User: The target is a sulfotransferase family protein from Actinomycetes, possibly just one domain of it, and the binder is a 71-residue minibinder.

Target: MTERQPDLLALWCVPRSRSTAFERAMYERGDFLVVHEPFSRVCDFGTAEVAGRTCTGQEQVMAALADAAADRPVFFKDTTDFALDRLAADPAFLKRCRHAAMVRNPRDTVRSHLRMQPDATSAAMGFGHLWDIVSTVTSSGLPMHLVDGDRVAGDPETEMRRYCAAMDIAFLPESLAFRKEPPPSWRATGRWHAGASESSALGAAPAGKGTLPDELERTAAAFERDQLPYYELITAALGRDGDHEPEVP

Starting binder: SKLKEIYNEFVKELSKLDDEIEMVRVLEKYIKELNRYAKKNPEEKEAVKELITVFISLFVPKKKEVERKRR

Co-folded model of the target and the binder:
Amino acid sequence: MTERQPDLLALWCVPRSRSTAFERAMYERGDFLVVHEPFSRVCDFGTAEVAGRTCTGQEQVMAALADAAADRPVFFKDTTDFALDRLAADPAFLKRCRHAAMVRNPRDTVRSHLRMQPDATSAAMGFGHLWDIVSTVTSSGLPMHLVDGDRVAGDPETEMRRYCAAMDIAFLPESLAFRKEPPPSWRATGRWHAGASESSALGAAPAGKGTLPDELERTAAAFERDQLPYYELITAALGRDGDHEPEVP
Amino acid sequence: SKLKEIYNEFVKELSKLDDEIEMVRVLEKYIKELNRYAKKNPEEKEAVKELITVFISLFVPKKKEVERKRR
Repeated sequence: MTERQPDLLALWCVPRSRSTAFERAMYERGDFLVVHEPFSRVCDFGTAEVAGRTCTGQEQVMAALADAAADRPVFFKDTTDFALDRLAADPAFLKRCRHAAMVRNPRDTVRSHLRMQPDATSAAMGFGHLWDIVSTVTSSGLPMHLVDGDRVAGDPETEMRRYCAAMDIAFLPESLAFRKEPPPSWRATGRWHAGASESSALGAAPAGKGTLPDELERTAAAFERDQLPYYELITAALGRDGDHEPEVP
Repeated sequence: SKLKEIYNEFVKELSKLDDEIEMVRVLEKYIKELNRYAKKNPEEKEAVKELITVFISLFVPKKKEVERKRR
């Protein structure tokens, strides 16, 4: 009987897509080692700890993730407010992962991001960088699942069931209720995760609704316009077959 | 063949463009056209998937400056 390798699940996310709440649900399962944004931590702080290993570059993060996954199932998510340009140079890592991308409509993600970081760039909104990852994975002949952050908010159970089916893992209904303390790995970026940290369930965090100052709103409109083509391309490339409504059960 | 015609049209249209956003919009347009074609021609579904991968490969990520972000 041939043993399967433990899963290595990659979730590549635009910032502000509800990805940390989604990660929280994976953490609540209890069957995955959950690694929080190891590539972003290298980018932001120069180092990341991955399963007890100190990593200082994207190649070391990839190696540490693959090594950890040799022993147990691993889930990680990361954000695309910066380029992950070393992924294309490691086809073995790409093949080892089961990939998903996570988006949310750019009207909302851009405004949420600028509320938190008014000096952010248009590229940091992340849809172009996410497209780079999607195109790399897809052009390698690998499947990639799309997680829709707007659907996670409206129907979290259905979206999680779709994700689990695509990743070939069991759906665990208890994972949708947030009963554990937030992961300690979130502390360095805690102000970015307040919704996920303070929520009682996947989908429970309210949408950010604060208004932006007029000048920042003009910036948001410009960034939204820049990002919308990438959002639409990603959804076309990873969307479900056809452009029609699903058949009625 | 119809898929060869679509390929030639895509390459020609893409070759006229210098602006990345316009190229992104053209790629989206042709992916949607290929998906519609596969729906009407299920026997060619695998050939369509292969062609979509080819079109995306023509858009392989270019080197970009790494943006530095402090959190």

Where does the binder sit?

Advisor: On a mostly helical surface, where the target's nonpolar W131, P229, L233, A236 and A237 lie alongside Y230, the polar S135, T138 and S139, and the acidic D132 and E232. The binder faces it with helices 2 and 3. Every structure and every shift in binding described here is predicted, with nothing measured.

User: What does E67Y do to the starting binder?

Advisor: It ranks about level with the start, which remains the incumbent, the best design so far. In helix 3, E67 hydrogen-bonds to the target's T121 and the backbone of A124, and rests against A123. Tyrosine keeps no lasting contact, but the pose shifts and the binder's S57 gains a hydrogen bond to the target's S139. The glutamate's contacts therefore seem replaceable.

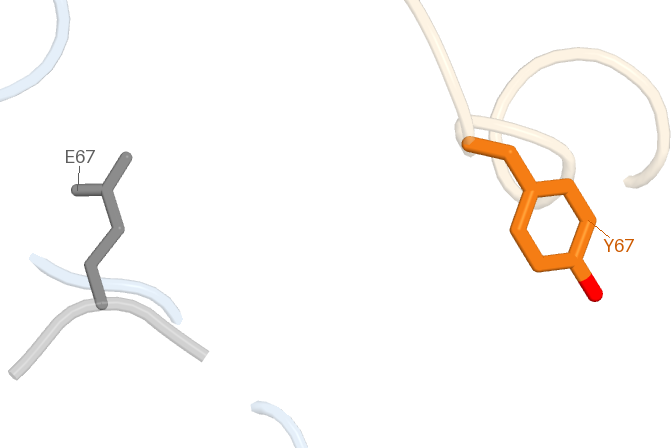
E67Y with the old binder laid onto the new pose, the old side chain gray and the new one orange; target residues, blue in close-ups, are too distant to be drawn. Here and below, any dashes link polar atoms that lie close in one sampled model; only those that persist from model to model count as bonds in the text.

User: And K32R, N35K and K62F together?

Advisor: That variant scores far below the incumbent. Beforehand, K32 in helix 2 lies against the target's A236, N35 only grazes it, and K62 in helix 3 has no steady partner. Afterward the binder cannot be placed reliably, so there are no new contacts to read and no single change to blame.

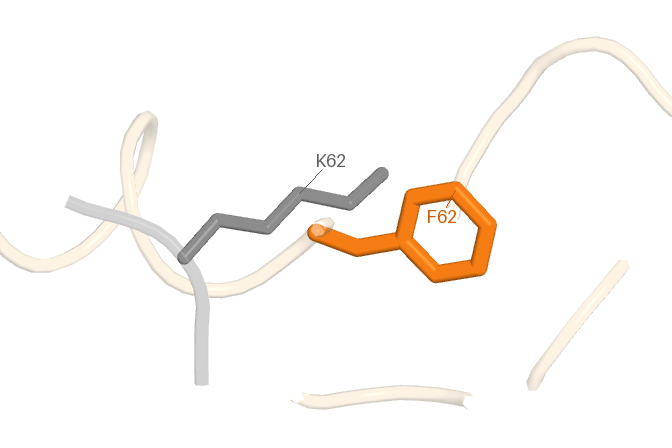
K62F with the variant laid onto the earlier pose, and no target residue near enough to draw.

User: How does I21W fare?

Advisor: It ranks far lower. I21, in helix 2, sits against the target's P229 and Y230, and with tryptophan there no dependable pose emerges. A plausible reading is that the large indole ring cannot fit where the more compact isoleucine meets those rings.

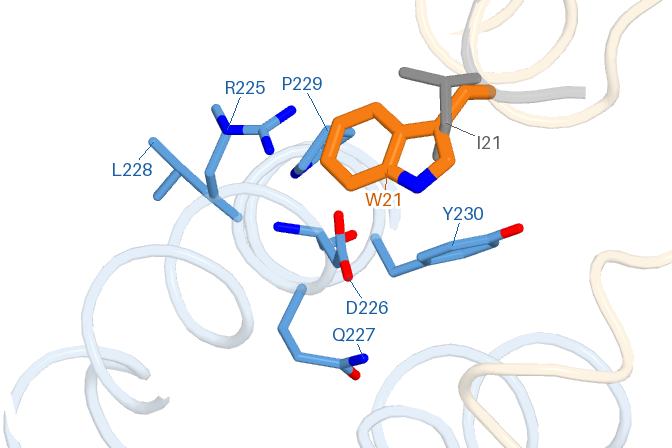
I21W laid onto the earlier pose, near target residues including D226, P229 and Y230.

User: What about L27F, P61G and K64Q?

Advisor: Together they score far below the incumbent. L27 in helix 2 nestles against the target's W131 and L233. In helix 3, K64 forms a salt bridge with the target's D132, while P61 has no stable contact. The variant's placement is uncertain. Phenylalanine could crowd the nonpolar patch, glycine adds flexibility and glutamine removes a charge, but their effects cannot be separated.

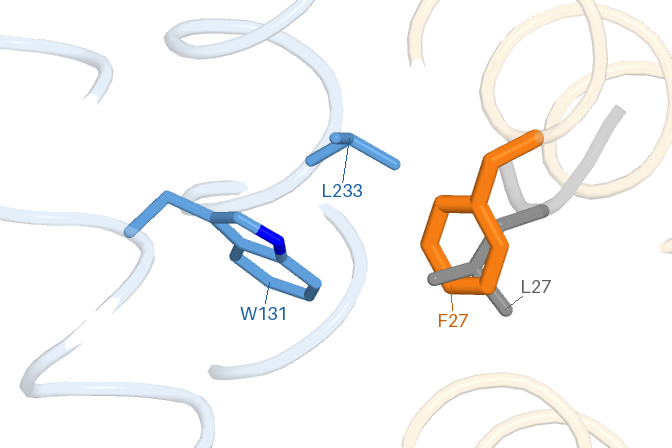
L27F beside the target's W131 and L233.

User: What happens with K64Y?

Advisor: This change ranks far higher, and the variant becomes the incumbent. Position 64 gives up its salt bridge to the target's D132, and the tyrosine finds no steady partner. Instead the pose shifts, and the binder's neighboring K63 pairs with D132. The predicted gain may come from that reseating, since no contact of the tyrosine itself explains it.

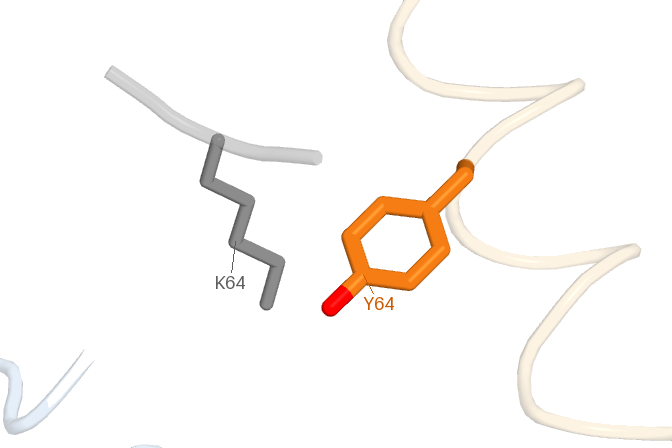
K64Y with the old binder laid onto the new pose, and no target residue close enough to appear.

User: With K64Y carried forward, what does L27K do?

Advisor: It scores far below the incumbent. Leucine touches the target's W131 and L233, whereas lysine keeps only L233. The binder's F59 also leaves W131, and its R25 loses a salt bridge to the target's E232. New contacts, from N35 to the target's A236 backbone and from I56 to A237, do not compensate. A charged group probably suits this greasy patch poorly.

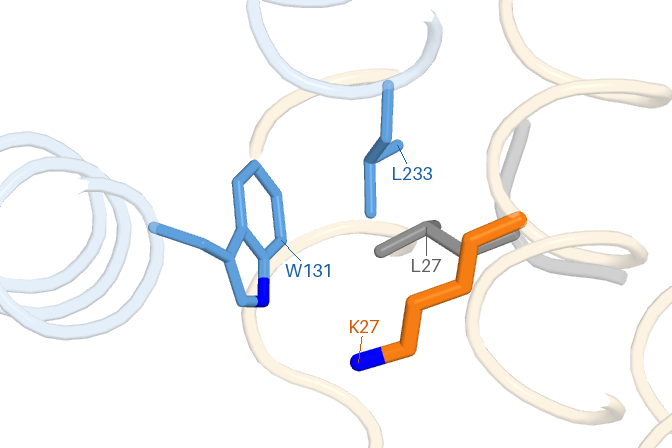
L27K with the target's W131 and L233.

User: How about E28H, S57T and V60H?

Advisor: The variant ranks lower. In helix 2, H28 still lies against the target's E232 and L233, without glutamate's like charge near E232. In helix 3, glancing contacts become firmer, with T57 against the target's S139 and H60 against S135 and T136. The binder's N35 gains a hydrogen bond to the backbone of A236, but its K32 leaves that residue and its R25 loses the bridge to E232. The added packing brings no net benefit, and which change costs most is unclear.

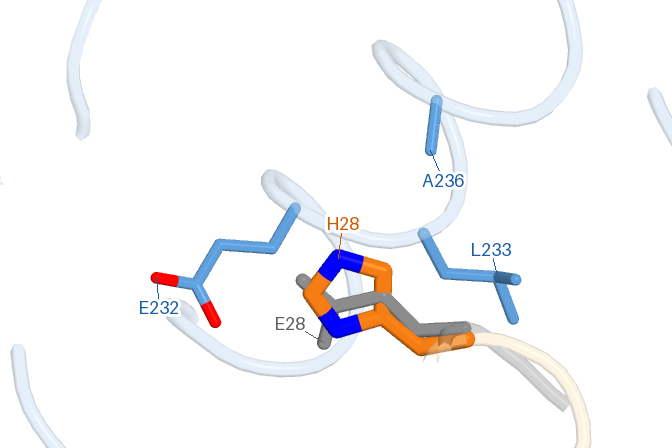
E28H near the target's E232, L233 and A236.

User: What do E20W, R25L and I31V do?

Advisor: They rank far lower as a set. All sit in helix 2. In the incumbent, E20 hydrogen-bonds to the target's Y230 despite lying near the acidic D132, R25 rests on P229 and pairs with E232, and I31 covers A236 and A237. No trustworthy pose results. Lost polar partners, added bulk at 20 or shorter reach at 31 could each contribute.

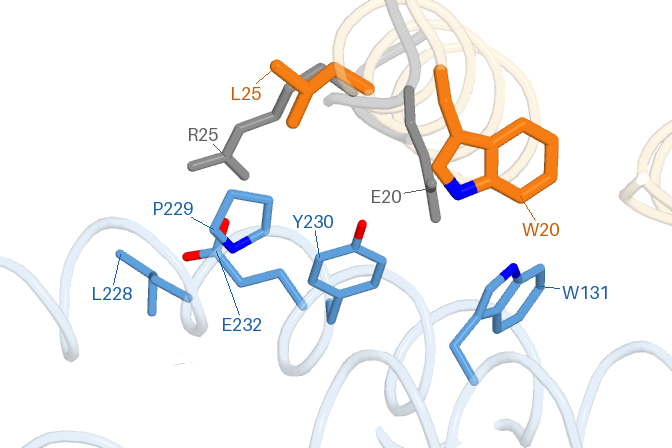
E20W and R25L laid onto the earlier pose, near the target's W131, L228, P229, Y230 and E232.

User: And E28A?

Advisor: It scores about even with the incumbent and is not kept. Alanine stays against the target's L233 but loses both the contact with E232 and the like charge beside it. The binder's N35 gains its hydrogen bond to the A236 backbone, while R25 loses its salt bridge. These effects may offset one another, and glutamate is evidently not essential here.

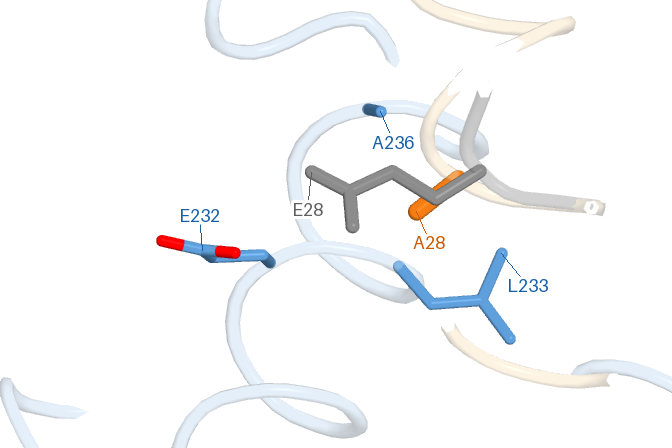
E28A beside the target's E232, L233 and A236.

User: What comes of T53I?

Advisor: The ranking is essentially unchanged, so the incumbent stays. T53, in helix 3, only brushes the target's T138, and isoleucine merely skims T138, S139 and G141. The position seems too peripheral for extra nonpolar surface to matter.

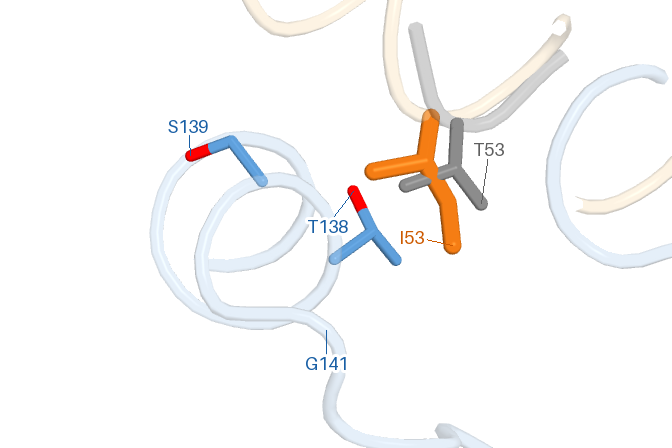
T53I near the target's T138, S139 and G141.

User: How do L27F, E28K and K39T compare?

Advisor: This variant scores far below the incumbent. Among these helix 2 residues, L27 contacts the target's W131 and L233, E28 contacts E232 and L233, and K39 has no steady partner. The variant has no reliable placement. Both variants containing L27F end this way, which casts suspicion on the bulkier ring, though neither isolates it.

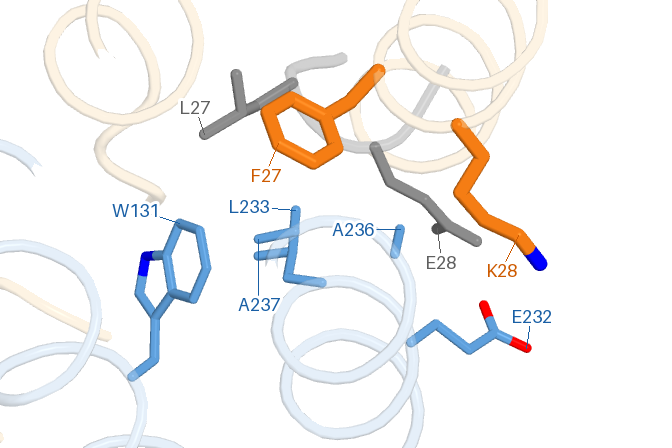
E28K and L27F with the target's W131, E232, L233, A236 and A237.

User: What about E28R alone?

Advisor: It ranks far lower. Swapping a like charge for an opposite one near the target's E232 looks attractive, but arginine only lies against E232 and L233, as glutamate does, and forms no salt bridge. Meanwhile the binder's I21 loses the target's Y230, and its R25 loses both P229 and E232. Since alanine is tolerated, the likely trouble is the long, positive side chain unsettling its neighbors on helix 2.

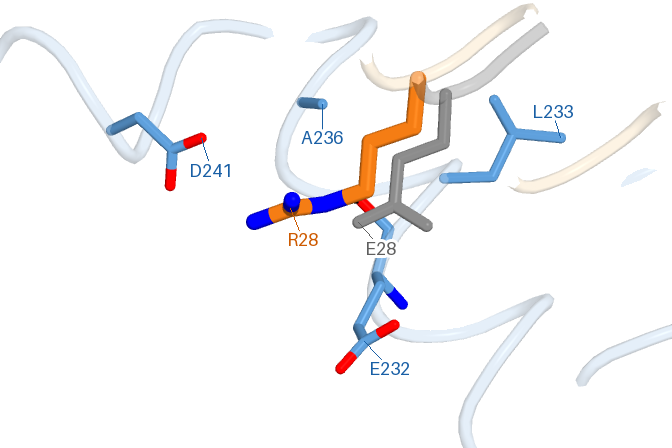
E28R near the target's E232, L233, A236 and D241.

User: And I21L, E28D and I31Q?

Advisor: That combination also scores far below the incumbent. Before the changes, I21 touches the target's Y230, E28 touches E232 and L233, and I31 covers A236 and A237. Afterward the pose is unresolved. Polar glutamine may be a poor match for the alanines, but altered branching at 21 or the shorter acid at 28 could matter too.

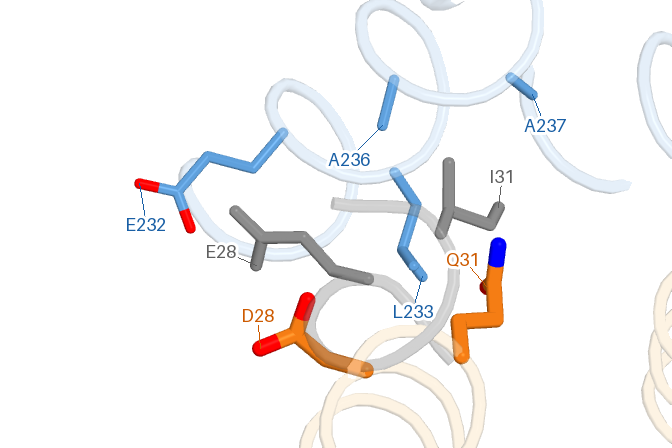
E28D and I31Q beside the target's E232, L233, A236 and A237.

User: What do Y30H, K32R and P61A do?

Advisor: The variant ranks higher and becomes the incumbent. Where K32 simply rests on the target's A236, R32 also hydrogen-bonds to T235 and the backbone of E232, as arginine's broad guanidinium group is well suited to do. The binder's N35 gains a hydrogen bond to the A236 backbone, and R25 loses its salt bridge. Positions 30 in helix 2 and 61 in helix 3 have no steady target contact before or after.

Arginine is a tempting explanation, but replacing proline may also steady helix 3. K32R also appears in the much lower-ranked variant with N35K and K62F, so the credit belongs to the set.

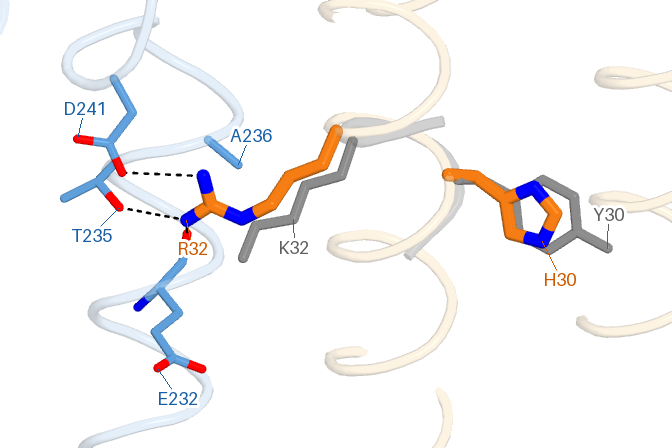
K32R and Y30H with the target's E232, T235, A236 and D241.

User: Building on that, how do V24L, R25L and I56T fare?

Advisor: They score far below the incumbent. V24 in helix 2 spans the target's P229, Y230 and L233, while the larger leucine reaches only Y230. L25 loses the arginine's contact with P229. The binder's E20 and I21 both let go of Y230, and R32 loses its bond to the E232 backbone. In helix 3, T56 keeps the target's W131 and S135 and adds T138. The losses cluster on helix 2, suggesting that it seats poorly, though no change is isolated.

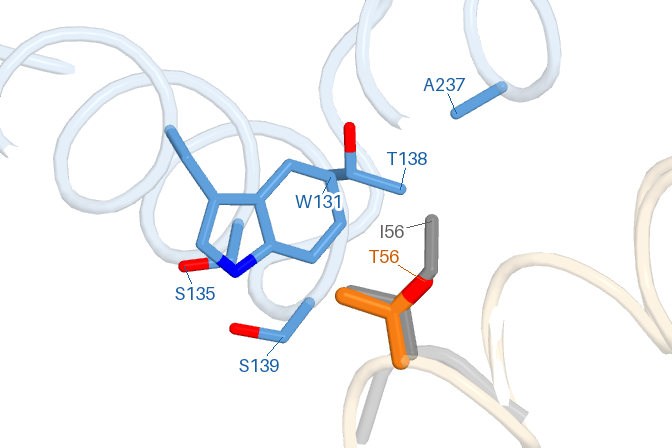
I56T near the target's W131, S135, T138, S139 and A237.

User: What about I21M, I56V and F59I?

Advisor: This set ranks far lower. In the incumbent, I21 meets the target's P229 and Y230, I56 meets W131 and S135, and F59 in helix 3 leans on W131. The replacements are all nonpolar, yet the binder cannot be positioned with confidence. Side-chain shape and size therefore seem to matter at one or more of these positions.

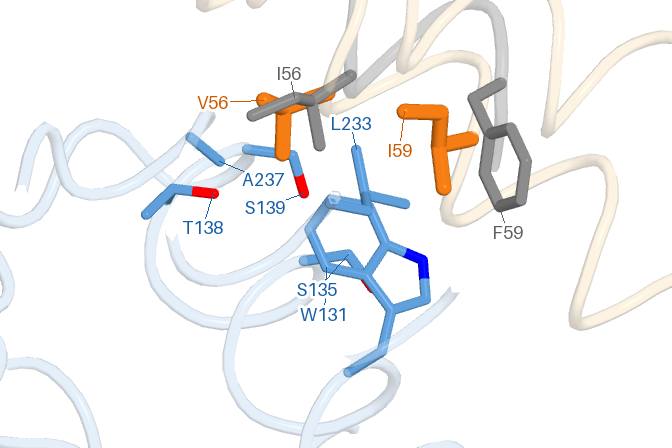
I56V and F59I laid onto the earlier pose, near target residues including W131, S135 and L233.

User: Which design is best overall?

Advisor: The one carrying Y30H, K32R, P61A and K64Y. It ranks far higher than the start, and its interface is predicted with confidence.

Final binder: SKLKEIYNEFVKELSKLDDEIEMVRVLEKHIRELNRYAKKNPEEKEAVKELITVFISLFVAKKYEVERKRR

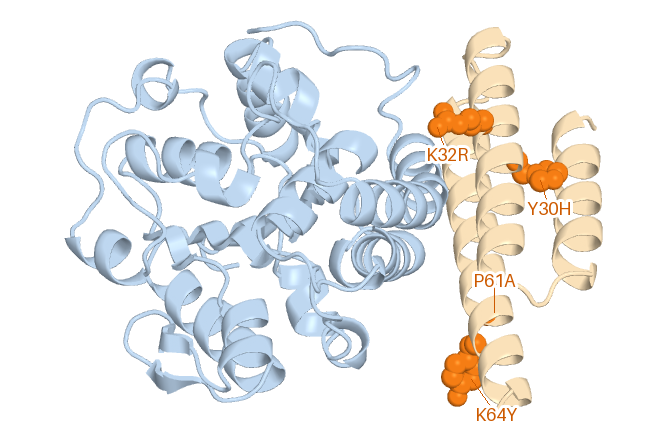
The whole final complex, with the target pale blue, the binder pale orange and the side chains that differ from the start as orange spheres.

User: What does this target want from a binder?

Advisor: The predictions favor a closely fitted nonpolar center. On helix 2, that means I21 and V24 against the target's P229 and Y230, L27 against W131 and L233, and I31 over A236 and A237. From helix 3, the branched I56 and aromatic F59 also cover W131.

Around that center they favor polar side chains with partners: the binder's E20 with the target's Y230, R32 with T235 and the E232 backbone, N35 with the A236 backbone, and K63 with D132. Tyrosine is favored over lysine at binder position 64, apparently through its effect on the pose. Alanine at 28, isoleucine at 53 and tyrosine at 67 are tolerated without gain, and the salt bridge from R25 appears dispensable.

The clearest things to avoid in the binder are tryptophan's bulk at 21, lysine's charge at 27 and arginine at 28. Reshaping the nonpolar center is also disfavored, even with conservative substitutions, although that evidence comes only from combined changes.